The target is ferrous iron transport protein A from Bacillota: MTLDLIKRGQCFKINRIDNETVRSQAIRFGIAEGEWLTCEEVVPAGPIVIRKNRQQIAMGRQLAKEISISLN

The starting antibody Fv, numbered sequentially along each chain: VH: QVQLVQSGAEVKKPGASVKVSCKASGYDFIFDYIHWVRQAPGQGLEWMGETLVIPGDTTYNEKFKGKATMTRDTSTSTAYMELSSLRSEDTAVYYCTISKNPDLPLAYWGQGTLVTVSS VL: DIVMTQTPLSLSVTPGQPASISCRSSQSLVDILGRNRLEWYLQKPGQSPKLLIYKASNRASGVPDRFSGSGSGTDFTLKISRVEAEDVGVYYCFQNYQDPPTFGQGTKLEIK

Structure prediction before any mutation:
Amino acid sequence: MTLDLIKRGQCFKINRIDNETVRSQAIRFGIAEGEWLTCEEVVPAGPIVIRKNRQQIAMGRQLAKEISISLN
Amino acid sequence: QVQLVQSGAEVKKPGASVKVSCKASGYDFIFDYIHWVRQAPGQGLEWMGETLVIPGDTTYNEKFKGKATMTRDTSTSTAYMELSSLRSEDTAVYYCTISKNPDLPLAYWGQGTLVTVSS
Amino acid sequence: DIVMTQTPLSLSVTPGQPASISCRSSQSLVDILGRNRLEWYLQKPGQSPKLLIYKASNRASGVPDRFSGSGSGTDFTLKISRVEAEDVGVYYCFQNYQDPPTFGQGTKLEIK
Repeated sequence: MTLDLIKRGQCFKINRIDNETVRSQAIRFGIAEGEWLTCEEVVPAGPIVIRKNRQQIAMGRQLAKEISISLN
Repeated sequence: QVQLVQSGAEVKKPGASVKVSCKASGYDFIFDYIHWVRQAPGQGLEWMGETLVIPGDTTYNEKFKGKATMTRDTSTSTAYMELSSLRSEDTAVYYCTISKNPDLPLAYWGQGTLVTVSS
Repeated sequence: DIVMTQTPLSLSVTPGQPASISCRSSQSLVDILGRNRLEWYLQKPGQSPKLLIYKASNRASGVPDRFSGSGSGTDFTLKISRVEAEDVGVYYCFQNYQDPPTFGQGTKLEIK
């Protein structure tokens, strides 16, 4: 599934990112393939807020649609 | 109905190790952060670290890196904290506590485990 | 690390009188969603800590309404409108904003 479909409270893993542009944008956010993260909030018609420990990362839905994830 | 039950008090000599357990019941263990908090006699609370139950990754307070090792066993709903190379200053009550979501507080606490290190 | 400074460190209160505890953080605790990542805990004698307040002003389930939290940014206050004997213990503020999360040094509340 893609990251734009994540729900509040779910843990997920970033799958391999084959698109070079998407991978570059993910790296800019400090996100790497194989990382486990948690969804803190899904802002209605807005960003997806994910957590790496206590670091909050706000990601737009356009980019989130390009990122493949695995759930537990 | 959520309960966190910790292992009993321990008395250890300097240089030994101790492993404290924290068993969760009445609760779906696999979606949480498990934290460890210490309280030395007559002192305040210190956050030691947290484990994200899935996949089991741990973030340590820098102060306790190399001293504490935090793990969990999802099949038994049990978290563990091992303290190595014990010294007298490691004498404290150690609490486990759980937060449900990343933005939610420490809502459920174990009863605490007293670890006493004396020669 | 974010330093959490509580004042006073100790107070004695006549039953039925109000009490106020201050917590100051070395940095703002406002997150990217505008929420104050500040919590209050009470540790009664011989017991584990218990949650009172989260996100600066929200009472936890089962906490009496005589407890209230306020403040924003770096300055936070816990108020007890009428102190009761069961309120005795040590009160801690806690920031859940930045690693490592940190407690204040605690405020001991006693009954006169």

All structures and binding effects here come from computation, not measurement.

Which way does predicted affinity move with VH D103->Y / VL L33->E? Sharply downward. VH D103, in CDR-H3, forms a salt bridge with target R8, and VL L33, in CDR-L1, packs against target E41 and V49. The variant has no reliable pose, but it plausibly suffers from losing a charge pair and placing an acid beside target E41.

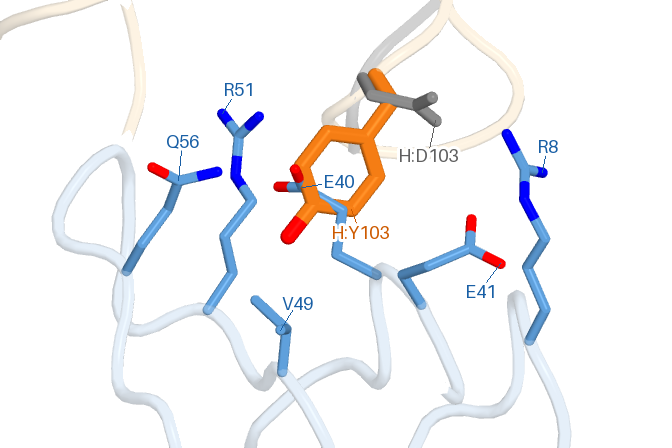
VH D103->Y is overlaid on the earlier pose near target R8 and E40, with the old side chain gray, the new one orange and target residues blue. These views use one predicted model apiece and draw its polar contacts as dashes; some don't hold up in repeat predictions, and the text doesn't count them.

What happens to predicted binding with VH Y33->L / VH D103->M? It stays about level. VH Y33, in CDR-H1, gives up its hydrogen bond to target T38. Methionine trades the salt bridge for packing against target E40, R51, R54 and Q56, which may offset the losses. The starting design remains the incumbent.

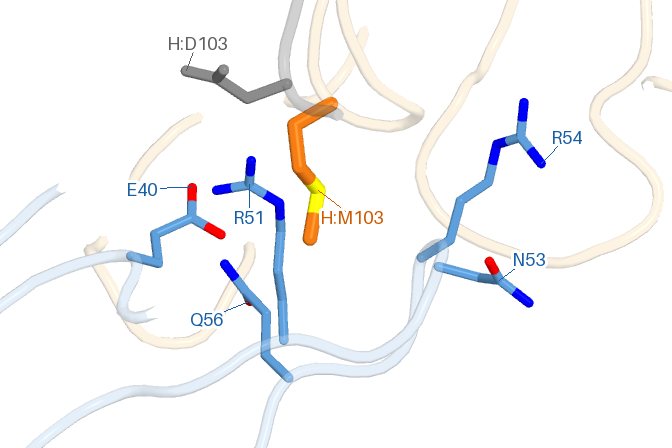
VH D103->M is shown near target E40, R51, R54 and Q56, with the old binder overlaid on the new pose.

Does VH Y33->R / VL L33->V improve predicted affinity? No, it drops. Arginine replaces the hydrogen-bond partner of target T38, and the shorter valine may struggle to reach target E41 and V49. With no dependable pose, the cause stays uncertain.

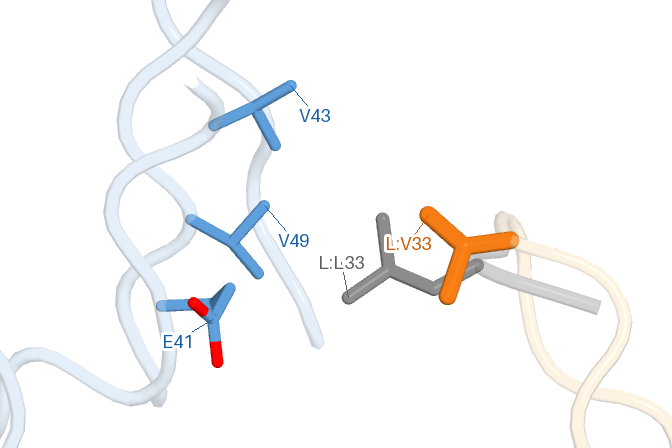
VL L33->V is overlaid on the earlier pose near target E41, V43 and V49.

Where does VH P102->F / VH P105->L take predicted affinity? Upward, making this the incumbent. In CDR-H3, VH P102 lies against target T38, E40 and R51, whereas phenylalanine rests on target G9. Neither residue at VH 105 makes steady contact. VH N101 gains hydrogen bonds to target T38 and R51, and VH L104 now packs against that arginine. Removing two prolines may let the loop settle more favorably.

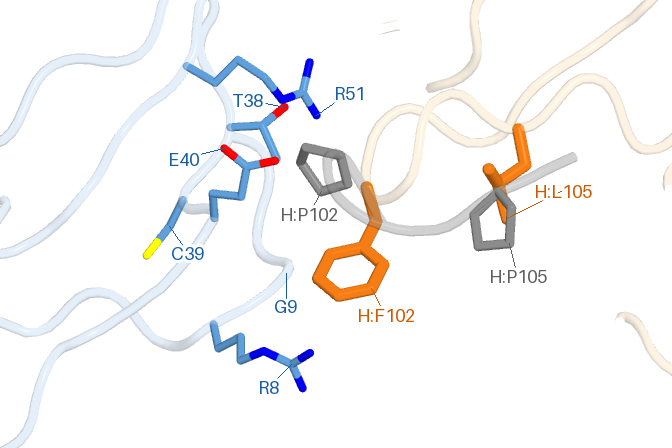
VH P102->F / VH P105->L is shown with target G9, T38, E40 and R51.

Suppose VH L104->I / VL D99->K goes in: how does modelled binding respond? It falls steeply, and no credible pose emerges. VL D99, in CDR-L3, pairs with target R54, so lysine probably turns attraction into repulsion. Isoleucine also reshapes the side chain lying against target R51.

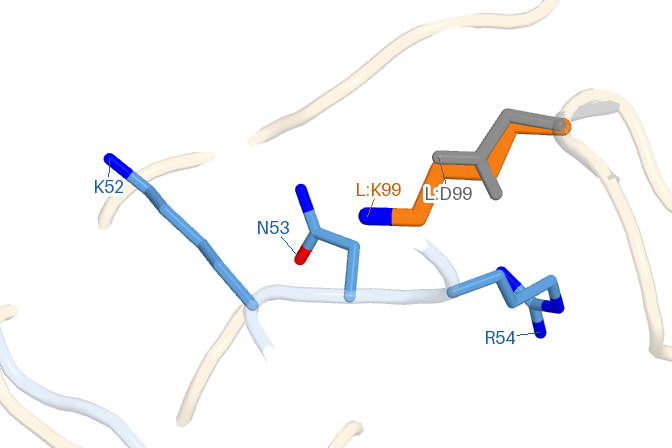
VL D99->K is overlaid on the earlier pose near target K52, N53 and R54.

Is affinity expected to improve with VH P55->D / VL I32->L? Yes, and both swaps are carried forward. In CDR-H2, aspartate packs against target W36 as proline does. In CDR-L1, leucine keeps the packing and backbone hydrogen bond with target Q56 but leaves target V49 and A58. The benefit may arise elsewhere, since VH F31 now meets target C11 and W36, and VH Y33 packs against target N53.

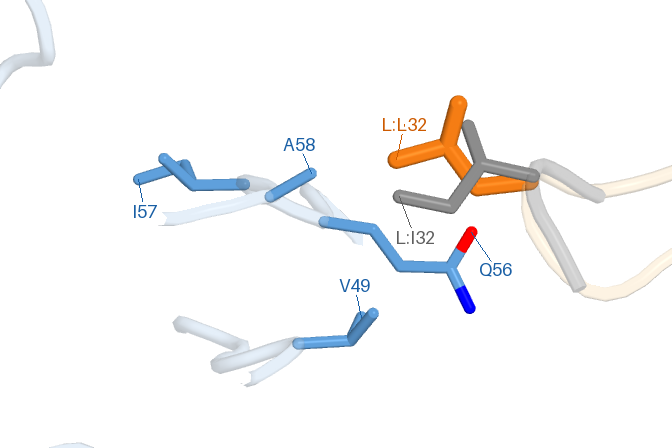
VL I32->L is shown with target V49, Q56 and A58.

In which direction does VH D55->L / VH F102->D send predicted affinity? Far downward. Leucine still lies against target W36, and aspartate only grazes target G9 and R51, like the incumbent's phenylalanine, so these contacts explain little. Two losses elsewhere may matter more: the hydrogen bond from VH Y33 to the backbone of target N53, and the salt bridge from VH D57 to target K52.

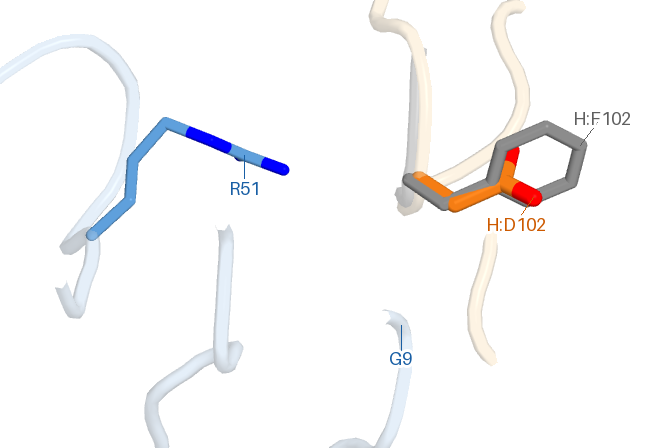
VH F102->D is shown with target G9 and R51.

What becomes of predicted binding with VH E50->K / VH L104->P? It decreases greatly, leaving no trustworthy pose. VH E50, in CDR-H2, hydrogen-bonds to target N53 and pairs with target R54, which lysine would likely repel. Proline removes the leucine against target R51 and constrains the backbone, so either swap could be responsible.

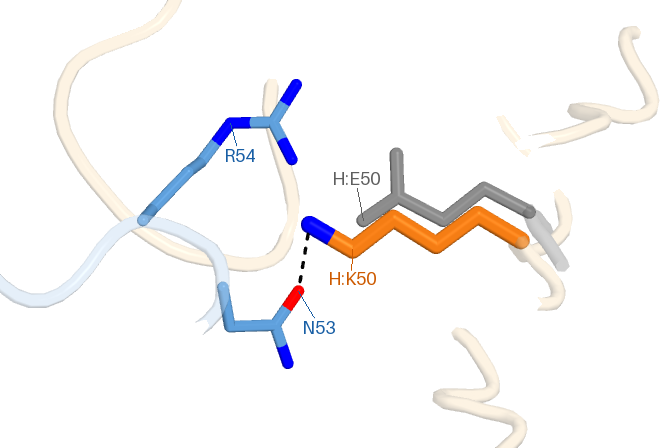
VH E50->K is shown with target N53 and R54.

Would VH E50->R / VL D31->E raise computed affinity? No, it plunges, again without a reliable pose. Arginine puts another positive charge opposite target R54. In CDR-L1, glutamate lengthens the side chain that hydrogen-bonds to target Q56. Charge reversal seems the likelier cause, though it is not isolated.

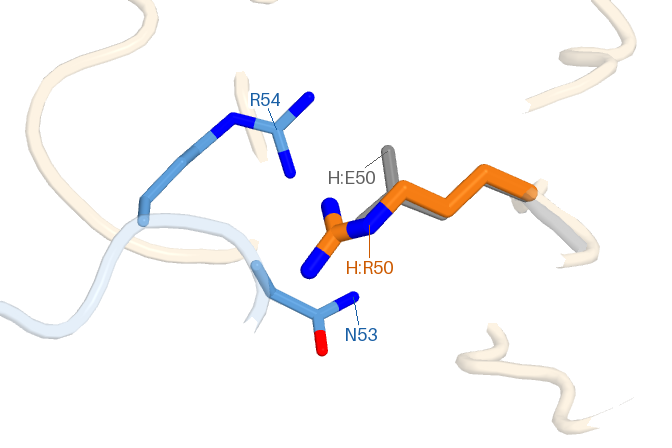
VH E50->R is overlaid on the earlier pose near target N53 and R54.

Which way does predicted affinity go with VH F31->H / VH Y33->L? Upward, giving a new incumbent. In CDR-H1, histidine lies against target N72, whereas phenylalanine meets target C11 and W36. Leucine drops the tyrosine's contacts with target N53, while VL D99 regains packing against target R54. Several other contacts disappear, so the interface offers no clear explanation for the gain.

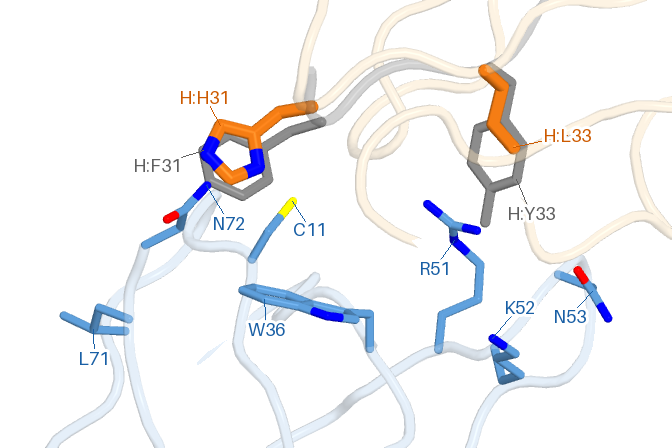
VH F31->H / VH Y33->L is shown with target C11, W36, N53 and N72.

How does modelled binding fare with VH D28->N / VL R37->K? It holds about steady, and the incumbent stays. VH 28, in CDR-H1, makes no lasting contact either way. In CDR-L1, lysine loses the arginine's salt bridge to target E40, despite having the same charge. That bridge appears dispensable, perhaps because VH H31 gains packing against target C11 and VH L104 against target R54.

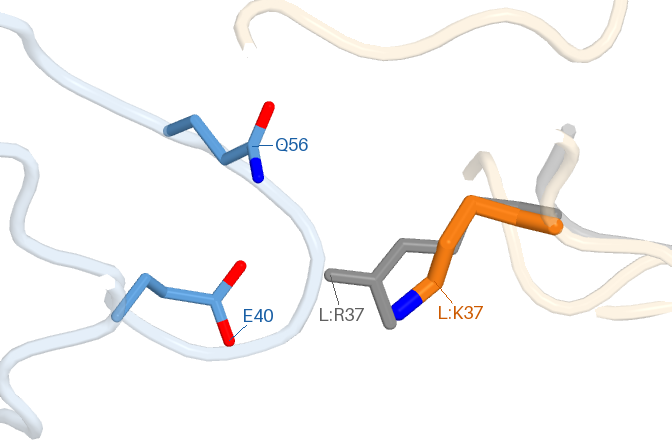
VL R37->K is shown with target E40 and Q56.

Does VH I54->G / VL D99->M strengthen predicted binding? No, it weakens it greatly. Glycine removes the CDR-H2 side chain resting on target W36, and neighboring VH D55, D57 and T59 lose their holds on target W36, K52 and N53, respectively. Methionine still packs against target R54 but cannot form a salt bridge. Both the loosened loop and the missing charge could contribute.

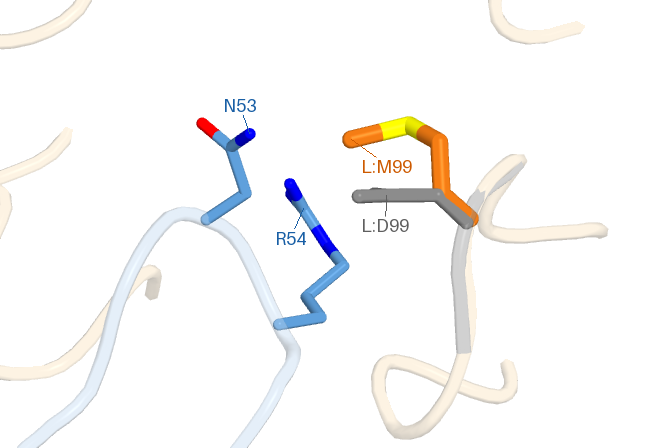
VL D99->M is shown with target N53 and R54.

Where does predicted affinity move with VH D28->N / VL R35->K? Hardly anywhere, so the incumbent stands. VH 28 again has no steady contact. This lysine, also in CDR-L1, loses the other salt bridge to target E40, while VH E50 regains its hydrogen bond to target N53. Either arginine seems individually replaceable.

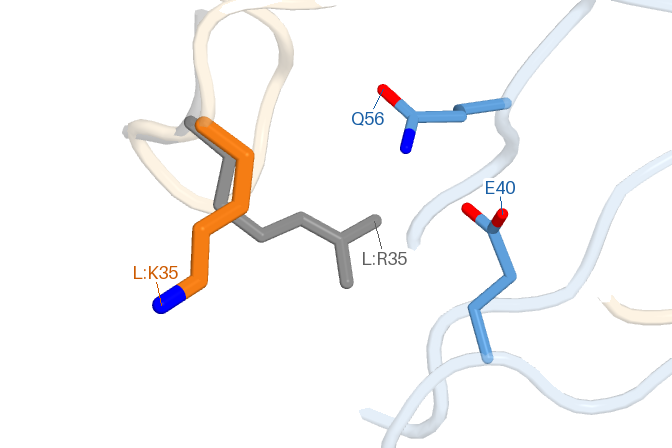
VL R35->K is shown with target E40 and Q56.

What does VH I54->V / VH L104->I do to computed binding? It lowers it sharply. Valine preserves the packing against target W36, but isoleucine loses contact with target R51. The backbone hydrogen bonds from VH N101 and F102 to that arginine vanish too, as does the bond from VL N96 to target R54. Isoleucine branches closer to the backbone than leucine, which may unsettle CDR-H3.

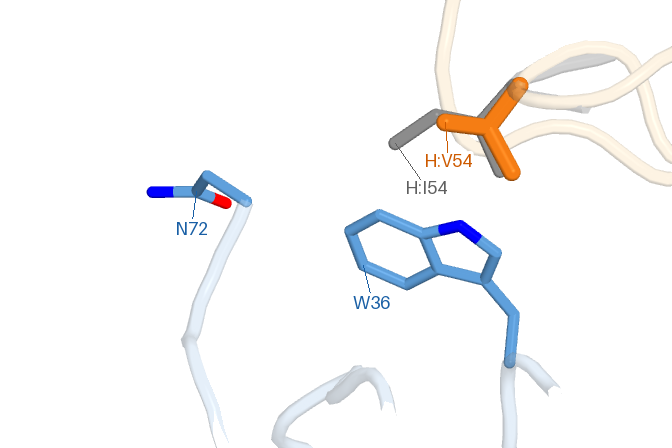
VH I54->V is shown with target W36 and N72.

Is predicted affinity any higher with VH E50->Q / VL R37->N? No, it is much lower. Glutamine hydrogen-bonds to target N53 and R54 but lacks the charge for a salt bridge. Asparagine loses the bridge to target E40, and VH D57 parts from target K52. Since losing the VL R37 bridge is tolerated with lysine, suspicion falls mainly on neutralizing VH E50.

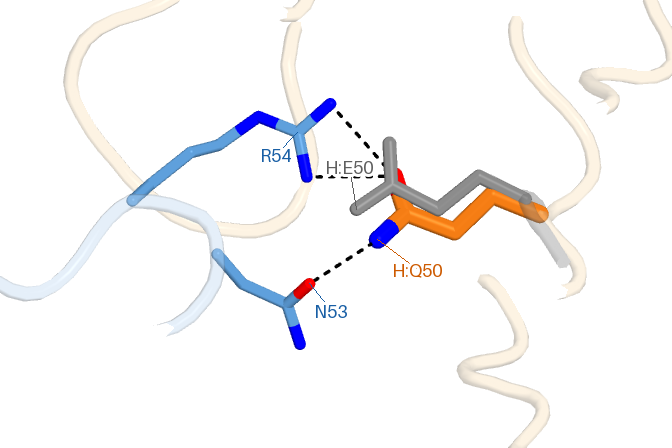
VH E50->Q is shown with target N53 and R54.

Which direction does modelled affinity take with VH I54->V / VL D31->N? Neither, as it stays close to the incumbent's, and the swaps are not kept. Valine again lies against target W36. Asparagine packs against target Q56 without the aspartate's hydrogen bond, but removes a like charge near target E40. Both VL arginines leave that glutamate, with VL R35 turning to target E41. Valine's tolerance here points to VH L104->I as the source of the earlier pairing's drop.

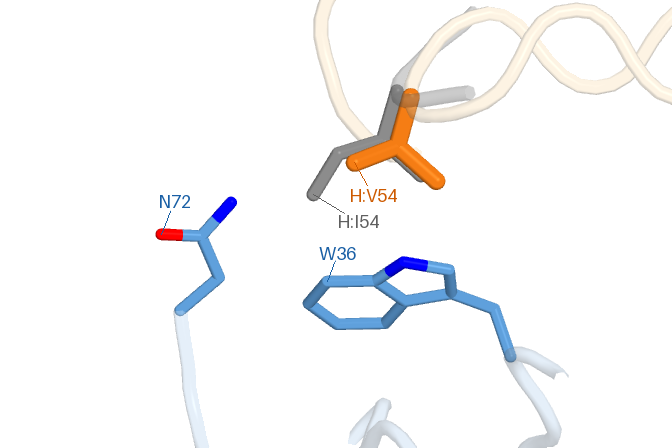
VH I54->V is shown with target W36 and N72.

What happens to predicted binding with VH L104->G / VL D31->R? It falls heavily. Glycine makes only glancing contact with target R51, and arginine packs against target Q56 without hydrogen-bonding to it. VL R37 now sits near the like charge of target R51, and CDR-H2 loses its links to target K52 and N53. The missing leucine is a plausible cause, though the added charge may contribute.

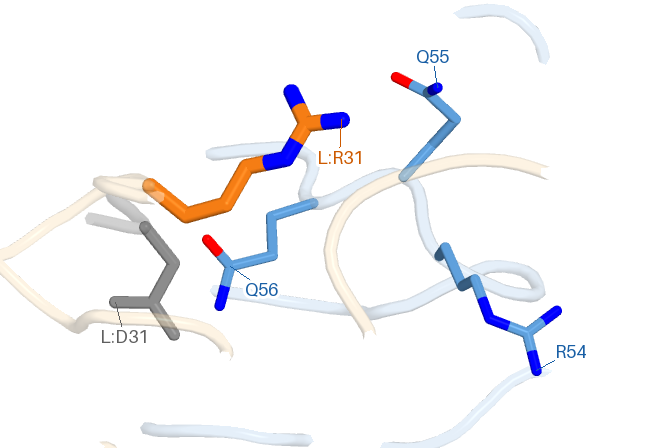
VL D31->R is shown with target R54, Q55 and Q56.

The best design overall carries VH F31->H / VH Y33->L / VH P55->D / VH P102->F / VH P105->L / VL I32->L. It has a confidently modelled interface and is predicted to bind far better than the starting design.

Its sequence is: VH: QVQLVQSGAEVKKPGASVKVSCKASGYDFIHDLIHWVRQAPGQGLEWMGETLVIDGDTTYNEKFKGKATMTRDTSTSTAYMELSSLRSEDTAVYYCTISKNFDLLLAYWGQGTLVTVSS VL: DIVMTQTPLSLSVTPGQPASISCRSSQSLVDLLGRNRLEWYLQKPGQSPKLLIYKASNRASGVPDRFSGSGSGTDFTLKISRVEAEDVGVYYCFQNYQDPPTFGQGTKLEIK

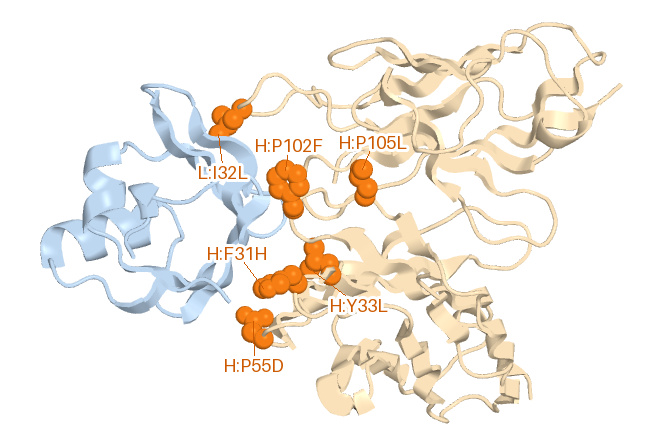
The final complex has the target in pale blue, the binder in pale orange and the side chains that differ from the start as orange spheres.

The predictions favor a binder that grips the target's stretch from R51 to R54. That means acids at VH 50 and VL 99 for target R54, an acid at VH 57 for target K52, and leucine at VH 104 against target R51, supported by backbone hydrogen bonds from VH 101 and 102. Around this core, they favor isoleucine or valine at VH 54 against target W36, phenylalanine at VH 102 beside target G9, and leucines at VL 32 and 33 against target Q56 and V49. The salt bridges to target E40 look more negotiable.

The changes to avoid are neutralizing or reversing the acids facing target R54, and replacing VH L104, even with isoleucine. Every such variant is predicted to bind far worse, although each carries a second swap, so the role of any one position remains an inference.